# Binding the Mixed Surface of DnaA's C-Terminal Domain

This surface poses a chemical problem: greasy side chains sit right beside charged ones. A binder has to cover the first without leaving the second unpaired. Too much grease strands the charges, and too much charge wastes the hydrophobic patch.

The target is the C-terminal domain of DnaA from Pseudomonadota, part of the protein that initiates chromosome replication in bacteria. The binder is an 82-residue helical miniprotein. All structures and all verdicts on binding below come from computation, not from measurement.

Target sequence: MKEYIFKQYTENICTHLGIESSDLFVKSREAGVVEARQLLFYLCHDKRQMKFTEIKSYADKVGLVQDVSNIAHAVHSFKAKVDKDPDLLHIIQKLNKIEH

Starting binder: MTALERFFRRLLRAYEQPERFRELIRDILEFLRDNSFSKEERNIIEDALDAVAKKHFKENGGSYEEFLKEFIPIFSEYLYNQ

Backbone model:
């Protein structure tokens, strides 16, 4: 179930940004891609109570190799942005829908 | 008996009656909608449902992937979009 939700969040984010999932999982330091990966990990952890180790497992399967400490940092960094920016709440609510 | 204990009893019944599995899982989802659970309890429920569904399809055939496509949107709405 959680892996399916991880994939659905990936699709939601990619549709919102107008990119392919492969673009999201390339090790780019481009700020928009880094932030999109942070958003993915944030949704998994904050909205669906996935452990950082579980998120790492799903990310590894799509070729996004990051250690648990990097995933934890991404989640905490993105949560701090959400706390300061109400526009992100609208985007998060939209992307948090699980559909077919 | 707690709502979580009632959930596990219902889940065990669904596992024990594989010919009615989808029907009984739908009944469980309605039970979950009609009750309140903590964040930690929802995670326990999700893990237990997933583990039993995997075991059911491994032992009895059918498609675990088609089950997920059907049930995850309902589960998400009933437990997380309250």
């Amino acid at each position: 179930m959680k892996e399916y939700i991880f994939k659905q969040y990936t699709e939601n984010i990619c549709t919102h940004l107008g990119i392919e999932s492969s673009d999201l999982f390339v090790k780019s330091r481009e700020a928009g891609v880094v932030e999109a990966r942070q958003l993915l990990f944030y949704l998994c952890h904050d909205k669906r109570q996935m452990k950082f180790t579980e998120i790492k497992s799903y990310a590894d399967k799509v070729g996004l190799v990051q250690d648990v400490s990097n995933i934890a940092h991404a989640v905490h960094s993105f949560k701090a942005k959400v706390d300061k920016d109400p526009d992100l709440l609208h985007i998060i609510q939209k992307l948090n829908k699980i559909e077919h | 008996m707690t709502a979580l204990e009632r959930f596990f009893r219902r889940l065990l019944r669904a596992y024990e009656q594989p010919e009615r599995f989808r029907e009984l899982i739908r009944d469980i989802l309605e039970f979950l909608r009609d009750n309140s659970f903590s964040k930690e309890e929802r995670n326990i429920i999700e893990d237990a449902l997933d583990a039993v569904a995997k075991k059911h399809f491994k032992e009895n055939g059918g498609s675990y992937e088609e089950f997920l496509k059907e049930f995850i949107p309902i589960f998400s709405e009933y437990l997380y979009n309250q």

The site gathers M1, K2, Y4, I5 and Y9 from the start of the target, R48, Q49 and E54 from its middle, and N96 to H100 from its end. The starting binder meets it mainly with helices 3 and 4. It is the first template, and each variant is compared with the template of the moment.

## Around the target's M1 and R48

Problem: S76, on binder helix 4, hydrogen-bonds to the target's R48 and packs against I98. Rate S76A: helps, hurts, or neutral?

Solution: Hurts, and badly, by prediction. The template stays. The model finds no clear placement for this binder, so there are no new contacts to read. Alanine has no hydroxyl, so the hydrogen bond to R48 cannot form, which probably matters here.

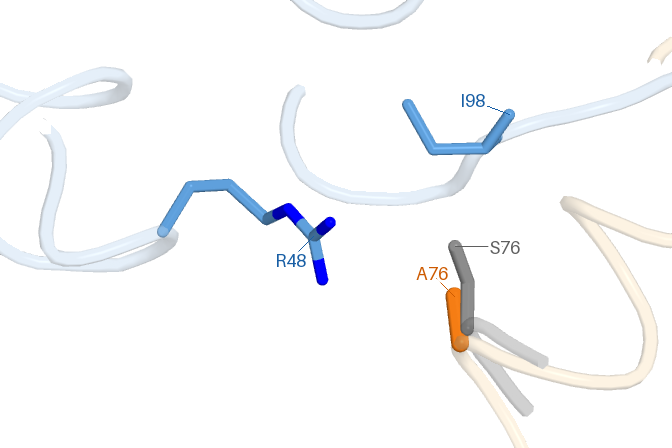
Close-up of S76A near the target's R48 and I98, with the old side chain gray, the new one orange and the target blue. Each close-up shows one of several predicted models, with close polar atoms joined by dashes; the text follows the consensus of the predictions, so the two can differ.

Problem: L68, also on helix 4, packs against the target's Y4. Can L68E be regarded as beneficial for engagement of the target?

Solution: No, it is predicted to be inconsequential, and the template stays. E68 still packs on Y4, and its side chain gains a hydrogen bond to the backbone of M1. P73 also reaches H100. Perhaps the new polar contact only offsets the loss of a greasy side chain.

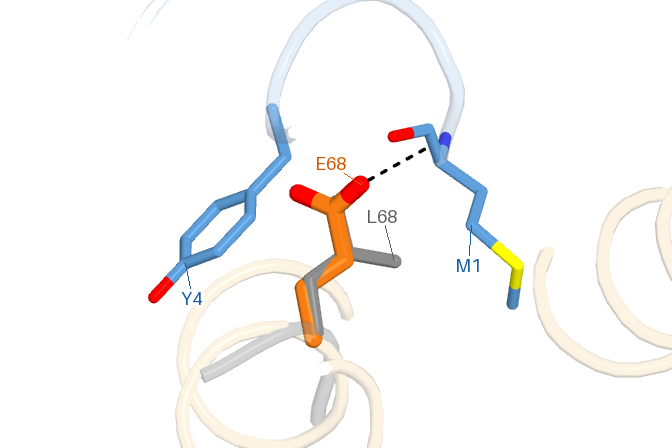
Close-up of L68E beside the target's M1 and Y4.

Problem: D50, on helix 3, packs against the target's M1 and hydrogen-bonds to its backbone. What happens to binding if we go with D50F?

Solution: It is predicted to get weaker, so the template stays. The modelling gives no reliable position for the variant. Phenylalanine's side chain cannot hydrogen-bond as aspartate's does, a likely part of the loss.

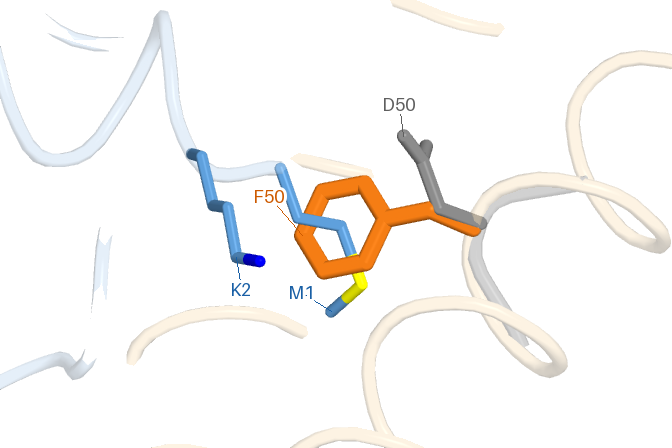
Close-up of D50F, laid onto the earlier design's pose, with the target's M1 and K2.

## The target's K2 and the binder's tail

Problem: Three swaps come together: R13E, N35Q and N43Y. R13 and N35 have no steady contact with the target, while N43 on helix 3 hydrogen-bonds to its K2. If we make all three, do we lose affinity?

Solution: No, the prediction is that we gain it, and this variant becomes the new template. Y43 packs on the target's K2 and Q49 and hydrogen-bonds to E54. Q82, in the binder's tail, now hydrogen-bonds to Y9, R48 and N96, while E46 no longer packs on K2. E13 and Q35 still touch nothing steadily. The broad face of tyrosine may help cover K2, but the swaps arrive together and the gain can't be assigned to one.

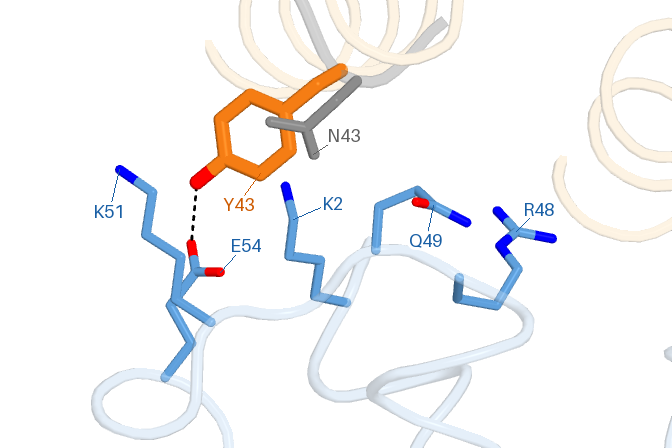
Close-up of N43Y with the target's K2, R48, Q49, K51 and E54.

Problem: Q82 now hydrogen-bonds to the target's Y9, R48 and N96, and packs on N96. Rate Q82K: helps, hurts, or neutral?

Solution: Hurts, by prediction, and the template stays. K82 keeps no steady contact with the target. A positive charge is probably unwelcome so near R48.

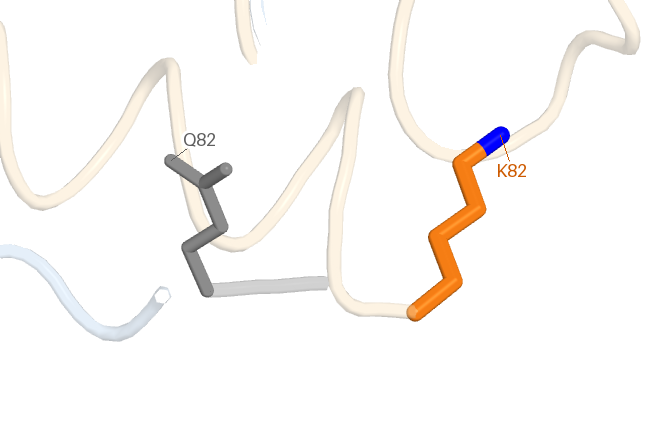
Close-up of Q82K, with the old binder laid onto the new pose; no target residue is close enough to be drawn.

## Helices 3 and 4 over the target's first residues

Problem: E46, on helix 3, packs against the target's M1 and forms a salt bridge with R48. Can E46Y be regarded as beneficial for engagement of the target?

Solution: No, it is predicted to be strongly detrimental, and the template stays. No trustworthy docked arrangement emerges. Tyrosine carries no negative charge to pair with R48, which likely contributes.

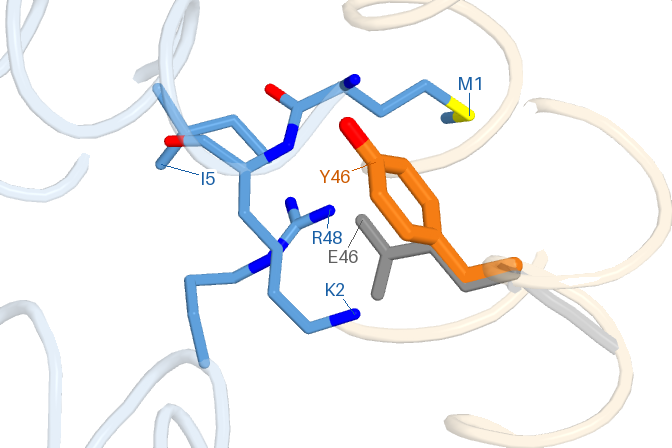
Close-up of E46Y, laid onto the earlier design's pose, with the target's M1, K2, I5 and R48.

Problem: K69, on helix 4, only grazes the target's Y4 and H100. What happens to binding if we go with K69D?

Solution: It is predicted to get much weaker, so the template stays. Again the model cannot settle on where the binder sits. The swap reverses a charge, but contacts as light as K69's do not explain so large a drop.

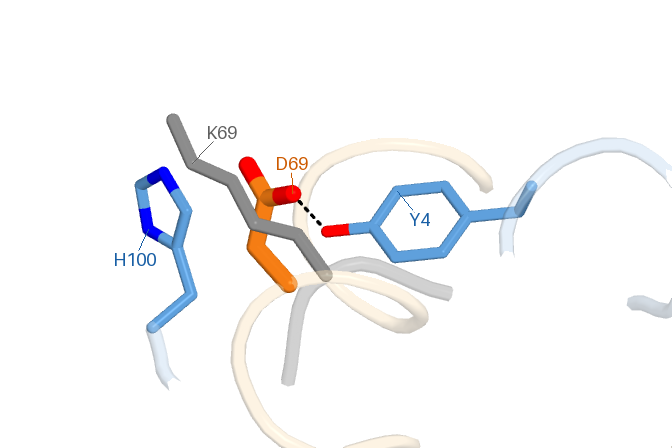
Close-up of K69D near the target's Y4 and H100.

Problem: I72, on helix 4, packs against the target's M1, Y4 and I5. If we make I72V, do we lose affinity?

Solution: No, we are predicted to gain it, and this variant becomes the new template. V72 packs on the same three residues, so the contact list does not explain the gain. Valine is slightly smaller and may simply fit with less crowding.

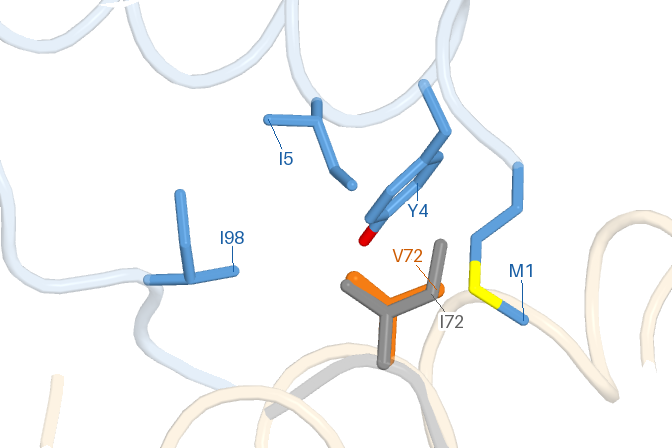
Close-up of I72V with the target's M1, Y4, I5 and I98.

## Binder position 46, between M1 and R48

Problem: E46 still packs on the target's M1 and pairs with R48. Rate E46R: helps, hurts, or neutral?

Solution: Hurts, and badly, by prediction. The template stays. R46 packs on M1 and K2, and its side chain hydrogen-bonds to the backbone of R48. V72 gains packing on I98, but Y43 loses its contacts with K2 and E54, and S76 loses I98. The arginine sits close to K2, so repulsion between like charges is a likely cause.

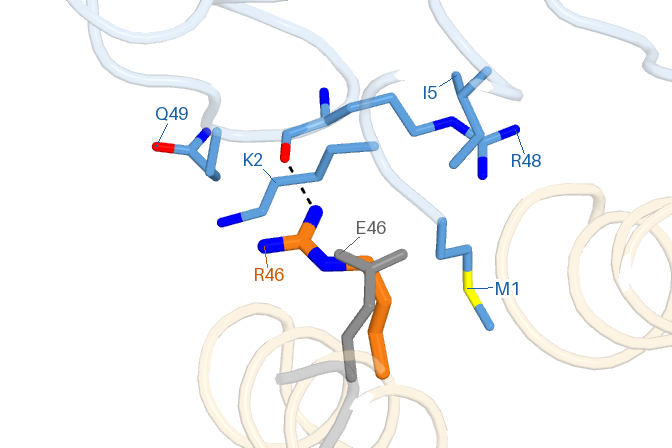
Close-up of E46R with the target's M1, K2, I5, R48 and Q49.

Problem: The same glutamate can be shortened instead of reversed in charge. Can E46S be regarded as beneficial for engagement of the target?

Solution: No, it is predicted to be detrimental, and the template stays. S46 makes only slight contact with M1, and the salt bridge to R48 is gone. Y43 trades its packing on K2 for a hydrogen bond, and N81 gains one to N96, while Q82 loses those to R48 and N96. Serine is probably too short, and lacks the charge, to do glutamate's work.

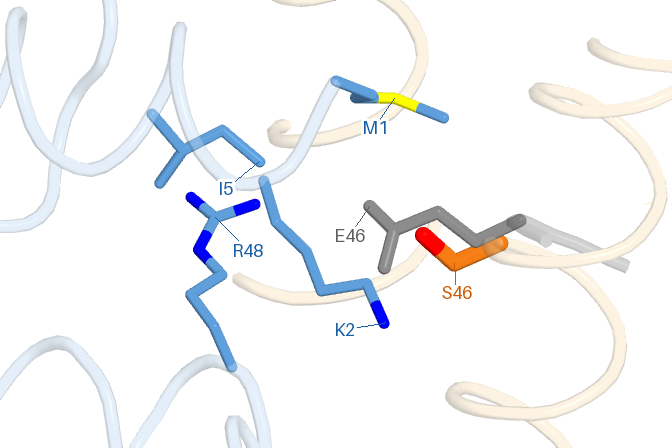
Close-up of E46S with the target's M1, K2, I5 and R48.

## From the target's Y4 to K2 and back to M1

Problem: L68E returns, now on a template that carries Y43 and V72. Here L68 packs on the target's M1 and Y4. What happens to binding if we go with L68E?

Solution: It is predicted to improve, and this variant becomes the new template. E68 packs on Y4, and its side chain hydrogen-bonds to the backbone of M1. The backbone of K39 now hydrogen-bonds to Q49, and Q82 packs on I98. Glutamate plausibly suits the polar backbone of M1, yet it made the same contacts in the earlier, neutral test, so they do not explain the difference.

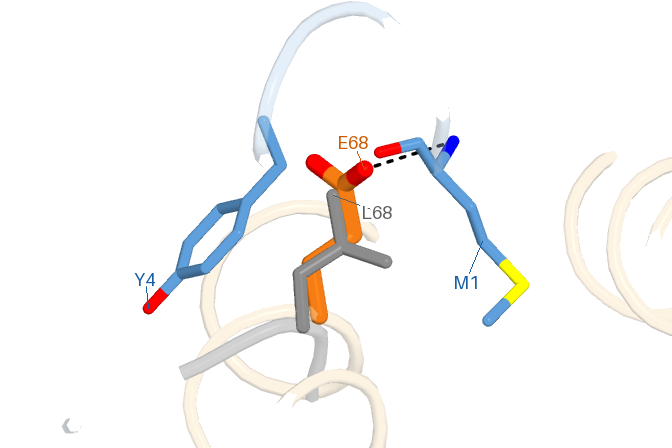
Close-up of L68E, on the later template, beside the target's M1 and Y4.

Problem: Y43 packs on the target's K2 and Q49. If we make Y43N, restoring the starting residue, do we lose affinity?

Solution: Yes, affinity is predicted to fall, and the template stays. N43 hydrogen-bonds to K2 and packs on Q49, while E46 packs on K2 and D47 forms a salt bridge with it. Against that, K39 loses its backbone bond to Q49, and Q82 loses its bonds to Y9 and R48. Asparagine offers less surface than tyrosine for covering K2, a likely factor.

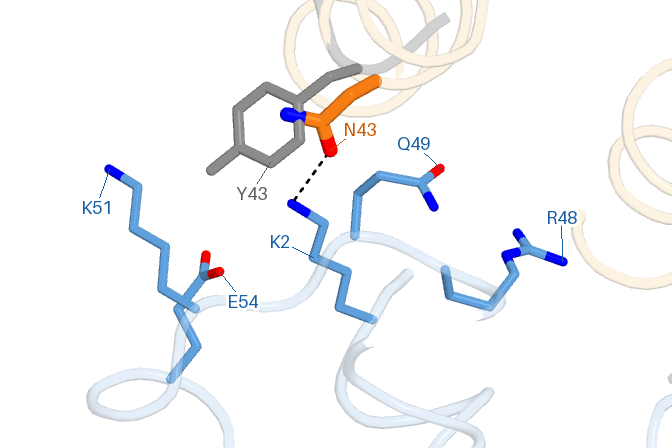
Close-up of Y43N with the target's K2, R48, Q49, K51 and E54.

Problem: D50 still packs on the target's M1 and hydrogen-bonds to its backbone. Rate D50L: helps, hurts, or neutral?

Solution: Hurts, and badly, by prediction. The template stays. The model offers no dependable view of the complex. Like phenylalanine, leucine has no polar group to replace the hydrogen bond to M1.

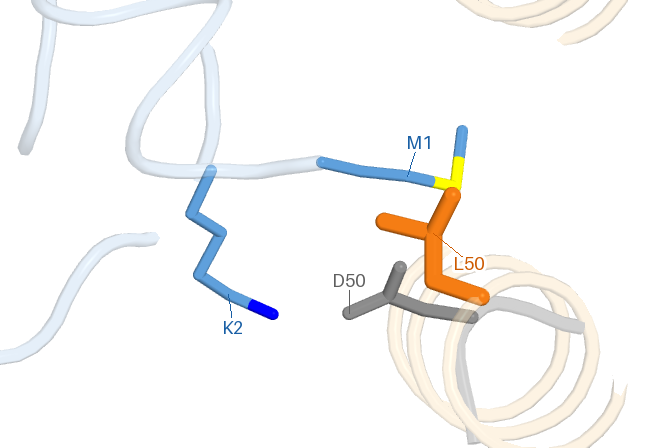
Close-up of D50L, laid onto the earlier design's pose, with the target's M1 and K2.

## The rim, and two positions away from the target

Problem: Three swaps come together: K39R, K69R and F75M. K39 packs on the target's Q49 and bonds to it through its own backbone, K69 brushes Y4 and H100, and F75 packs on M1. Can the set be regarded as beneficial for engagement of the target?

Solution: No, it is predicted to be detrimental, and the template stays. R39 keeps the packing but not the backbone bond. R69 packs on Y4 and bonds to H100 through its backbone, and M75 still packs on M1. F67 gains M1 and P73 gains I98, while E46 loses M1 and Q82 loses I98. Nothing here shows which swap is responsible.

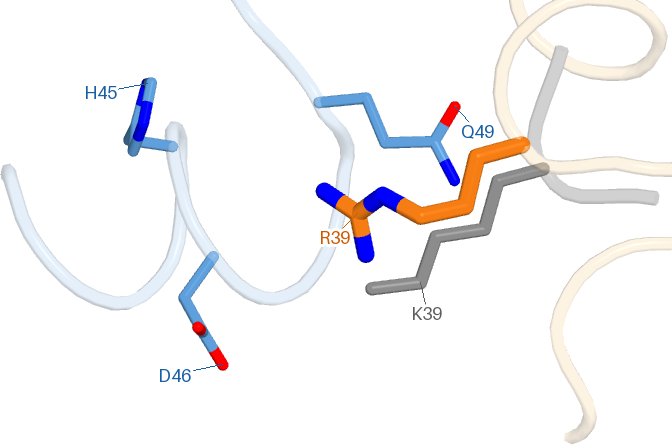
Close-up of K39R with the target's H45, D46 and Q49.

Problem: L24, on helix 2, has no steady contact with the target. What happens to binding if we go with L24K?

Solution: Nothing much; it is predicted to stay roughly unchanged, and so does the template. K24 makes no steady contact either, which fits a position away from the interface.

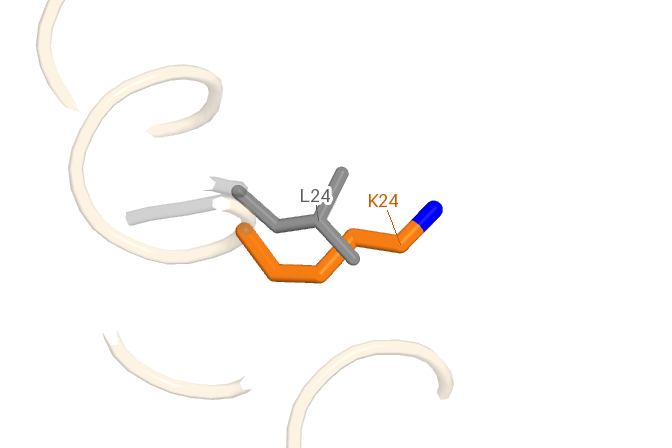
Close-up of L24K; no target residue is close enough to be drawn.

Problem: A48 is on helix 3 but has no steady contact with the target. If we make A48S, do we lose affinity?

Solution: No, affinity is predicted to hold, and the template stays. S48 also touches nothing steadily, and the added hydroxyl is a small change.

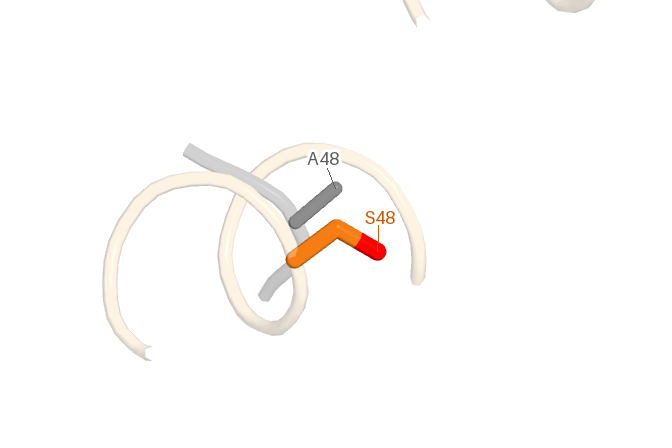
Close-up of A48S; no target residue is close enough to be drawn.

## R48 again, and the end of the target

Problem: S76 hydrogen-bonds to the target's R48 and packs on I98. Threonine keeps the hydroxyl and adds a methyl group. Rate S76T: helps, hurts, or neutral?

Solution: Hurts, by prediction, and the template stays. T76 keeps the bond to R48 but loses I98. R42 gains Q49, E46 gains K2 and P73 gains I98, while Y80 loses its bond to Q49 and Q82 loses those to Y9 and R48. The extra bulk may disturb a close fit.

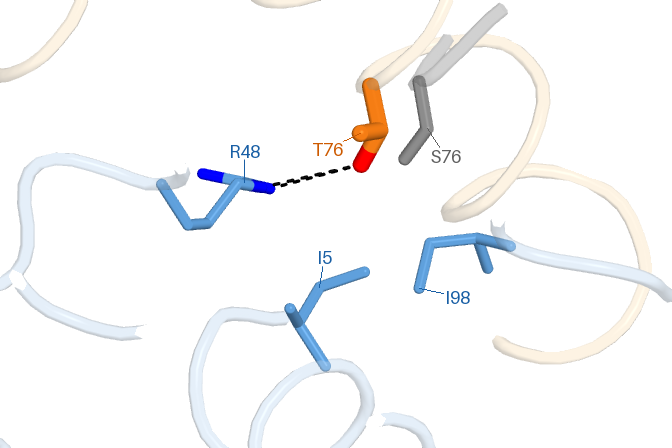
Close-up of S76T with the target's I5, R48 and I98.

Problem: Three swaps come together: K39E, K69Y and N81Y. K39 and K69 touch the target's Q49 and its Y4 and H100 as before, and N81 has no steady contact. Can the set be regarded as beneficial for engagement of the target?

Solution: No, it is predicted to be detrimental, and the template stays. Y81 packs on N96 and K97, and its side chain hydrogen-bonds to the backbone of N96 and I98. Y69 packs on H100, E39 packs on Q49 without the backbone bond, and D47 pairs with K2. Meanwhile P73 loses E99, and Q82 loses its bonds to Y9 and R48. The new contacts evidently don't compensate, but the swaps can't be judged separately.

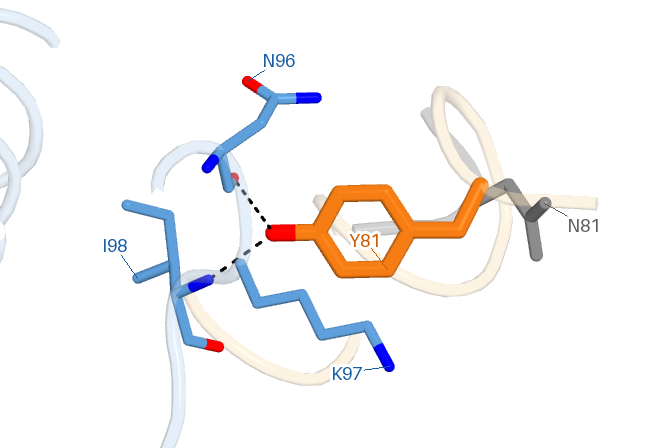
Close-up of N81Y with the target's N96, K97 and I98.

Problem: E46 packs on the target's M1 and pairs with R48. Glutamine has nearly the same shape but no charge. What happens to binding if we go with E46Q?

Solution: It is predicted to get much weaker, so the template stays. Q46 still packs on M1 and hydrogen-bonds to R48, and D47 pairs with K2. K39 loses its backbone bond to Q49, Y43 its packing on K2, and Q82 its bond to Y9. Losing the negative charge opposite R48 is the likeliest reason.

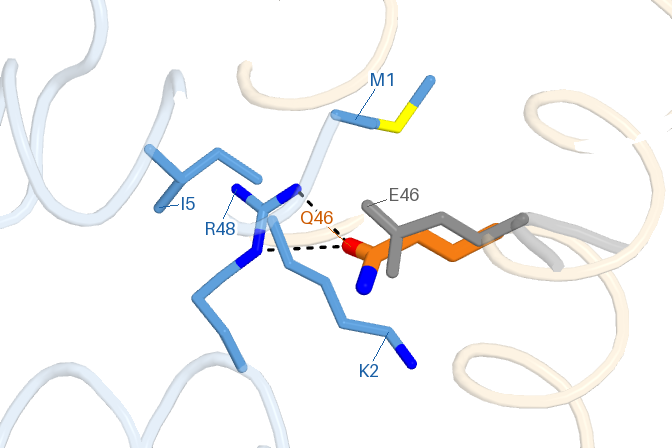
Close-up of E46Q with the target's M1, K2, I5 and R48.

## The finished interface and what the target wants

The overall best is the template set by the second L68E variant. It carries R13E, N35Q, N43Y, L68E and I72V, and is predicted to bind far better than the starting binder.

Final binder: MTALERFFRRLLEAYEQPERFRELIRDILEFLRDQSFSKEERYIIEDALDAVAKKHFKENGGSYEEFEKEFVPIFSEYLYNQ

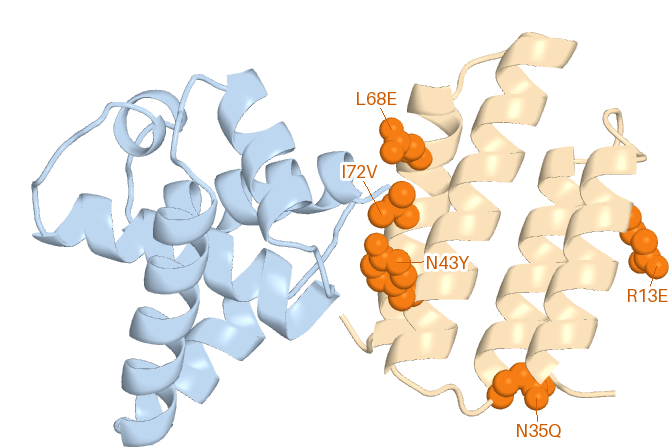
The whole final complex, target pale blue and binder pale orange, with side chains that differ from the start as orange spheres.

The predictions favor a binder that pairs with the charges precisely and covers the grease modestly. Position 46 wants glutamate, facing the target's R48 and M1: tyrosine, arginine, serine and glutamine all lose there. Position 50 wants aspartate at the backbone of M1, since both greasy replacements lose. Position 76 wants serine, with a hydroxyl for R48 and no extra bulk.

Position 43 favors tyrosine over asparagine against K2 and Q49. Position 72 favors a compact aliphatic side chain over M1, Y4 and I5, with valine ahead of isoleucine. Position 68 accepts glutamate, though its benefit depends on the template. In the tail, glutamine at 82 is favored over lysine.

Avoid adding positive charge near K2 and R48, and avoid aspartate at 69. Other changes at 39, 69, 75 and 81 were tried only in losing sets, so their separate effects remain open. Positions 24 and 48, away from the target, tolerate the single swap tried at each.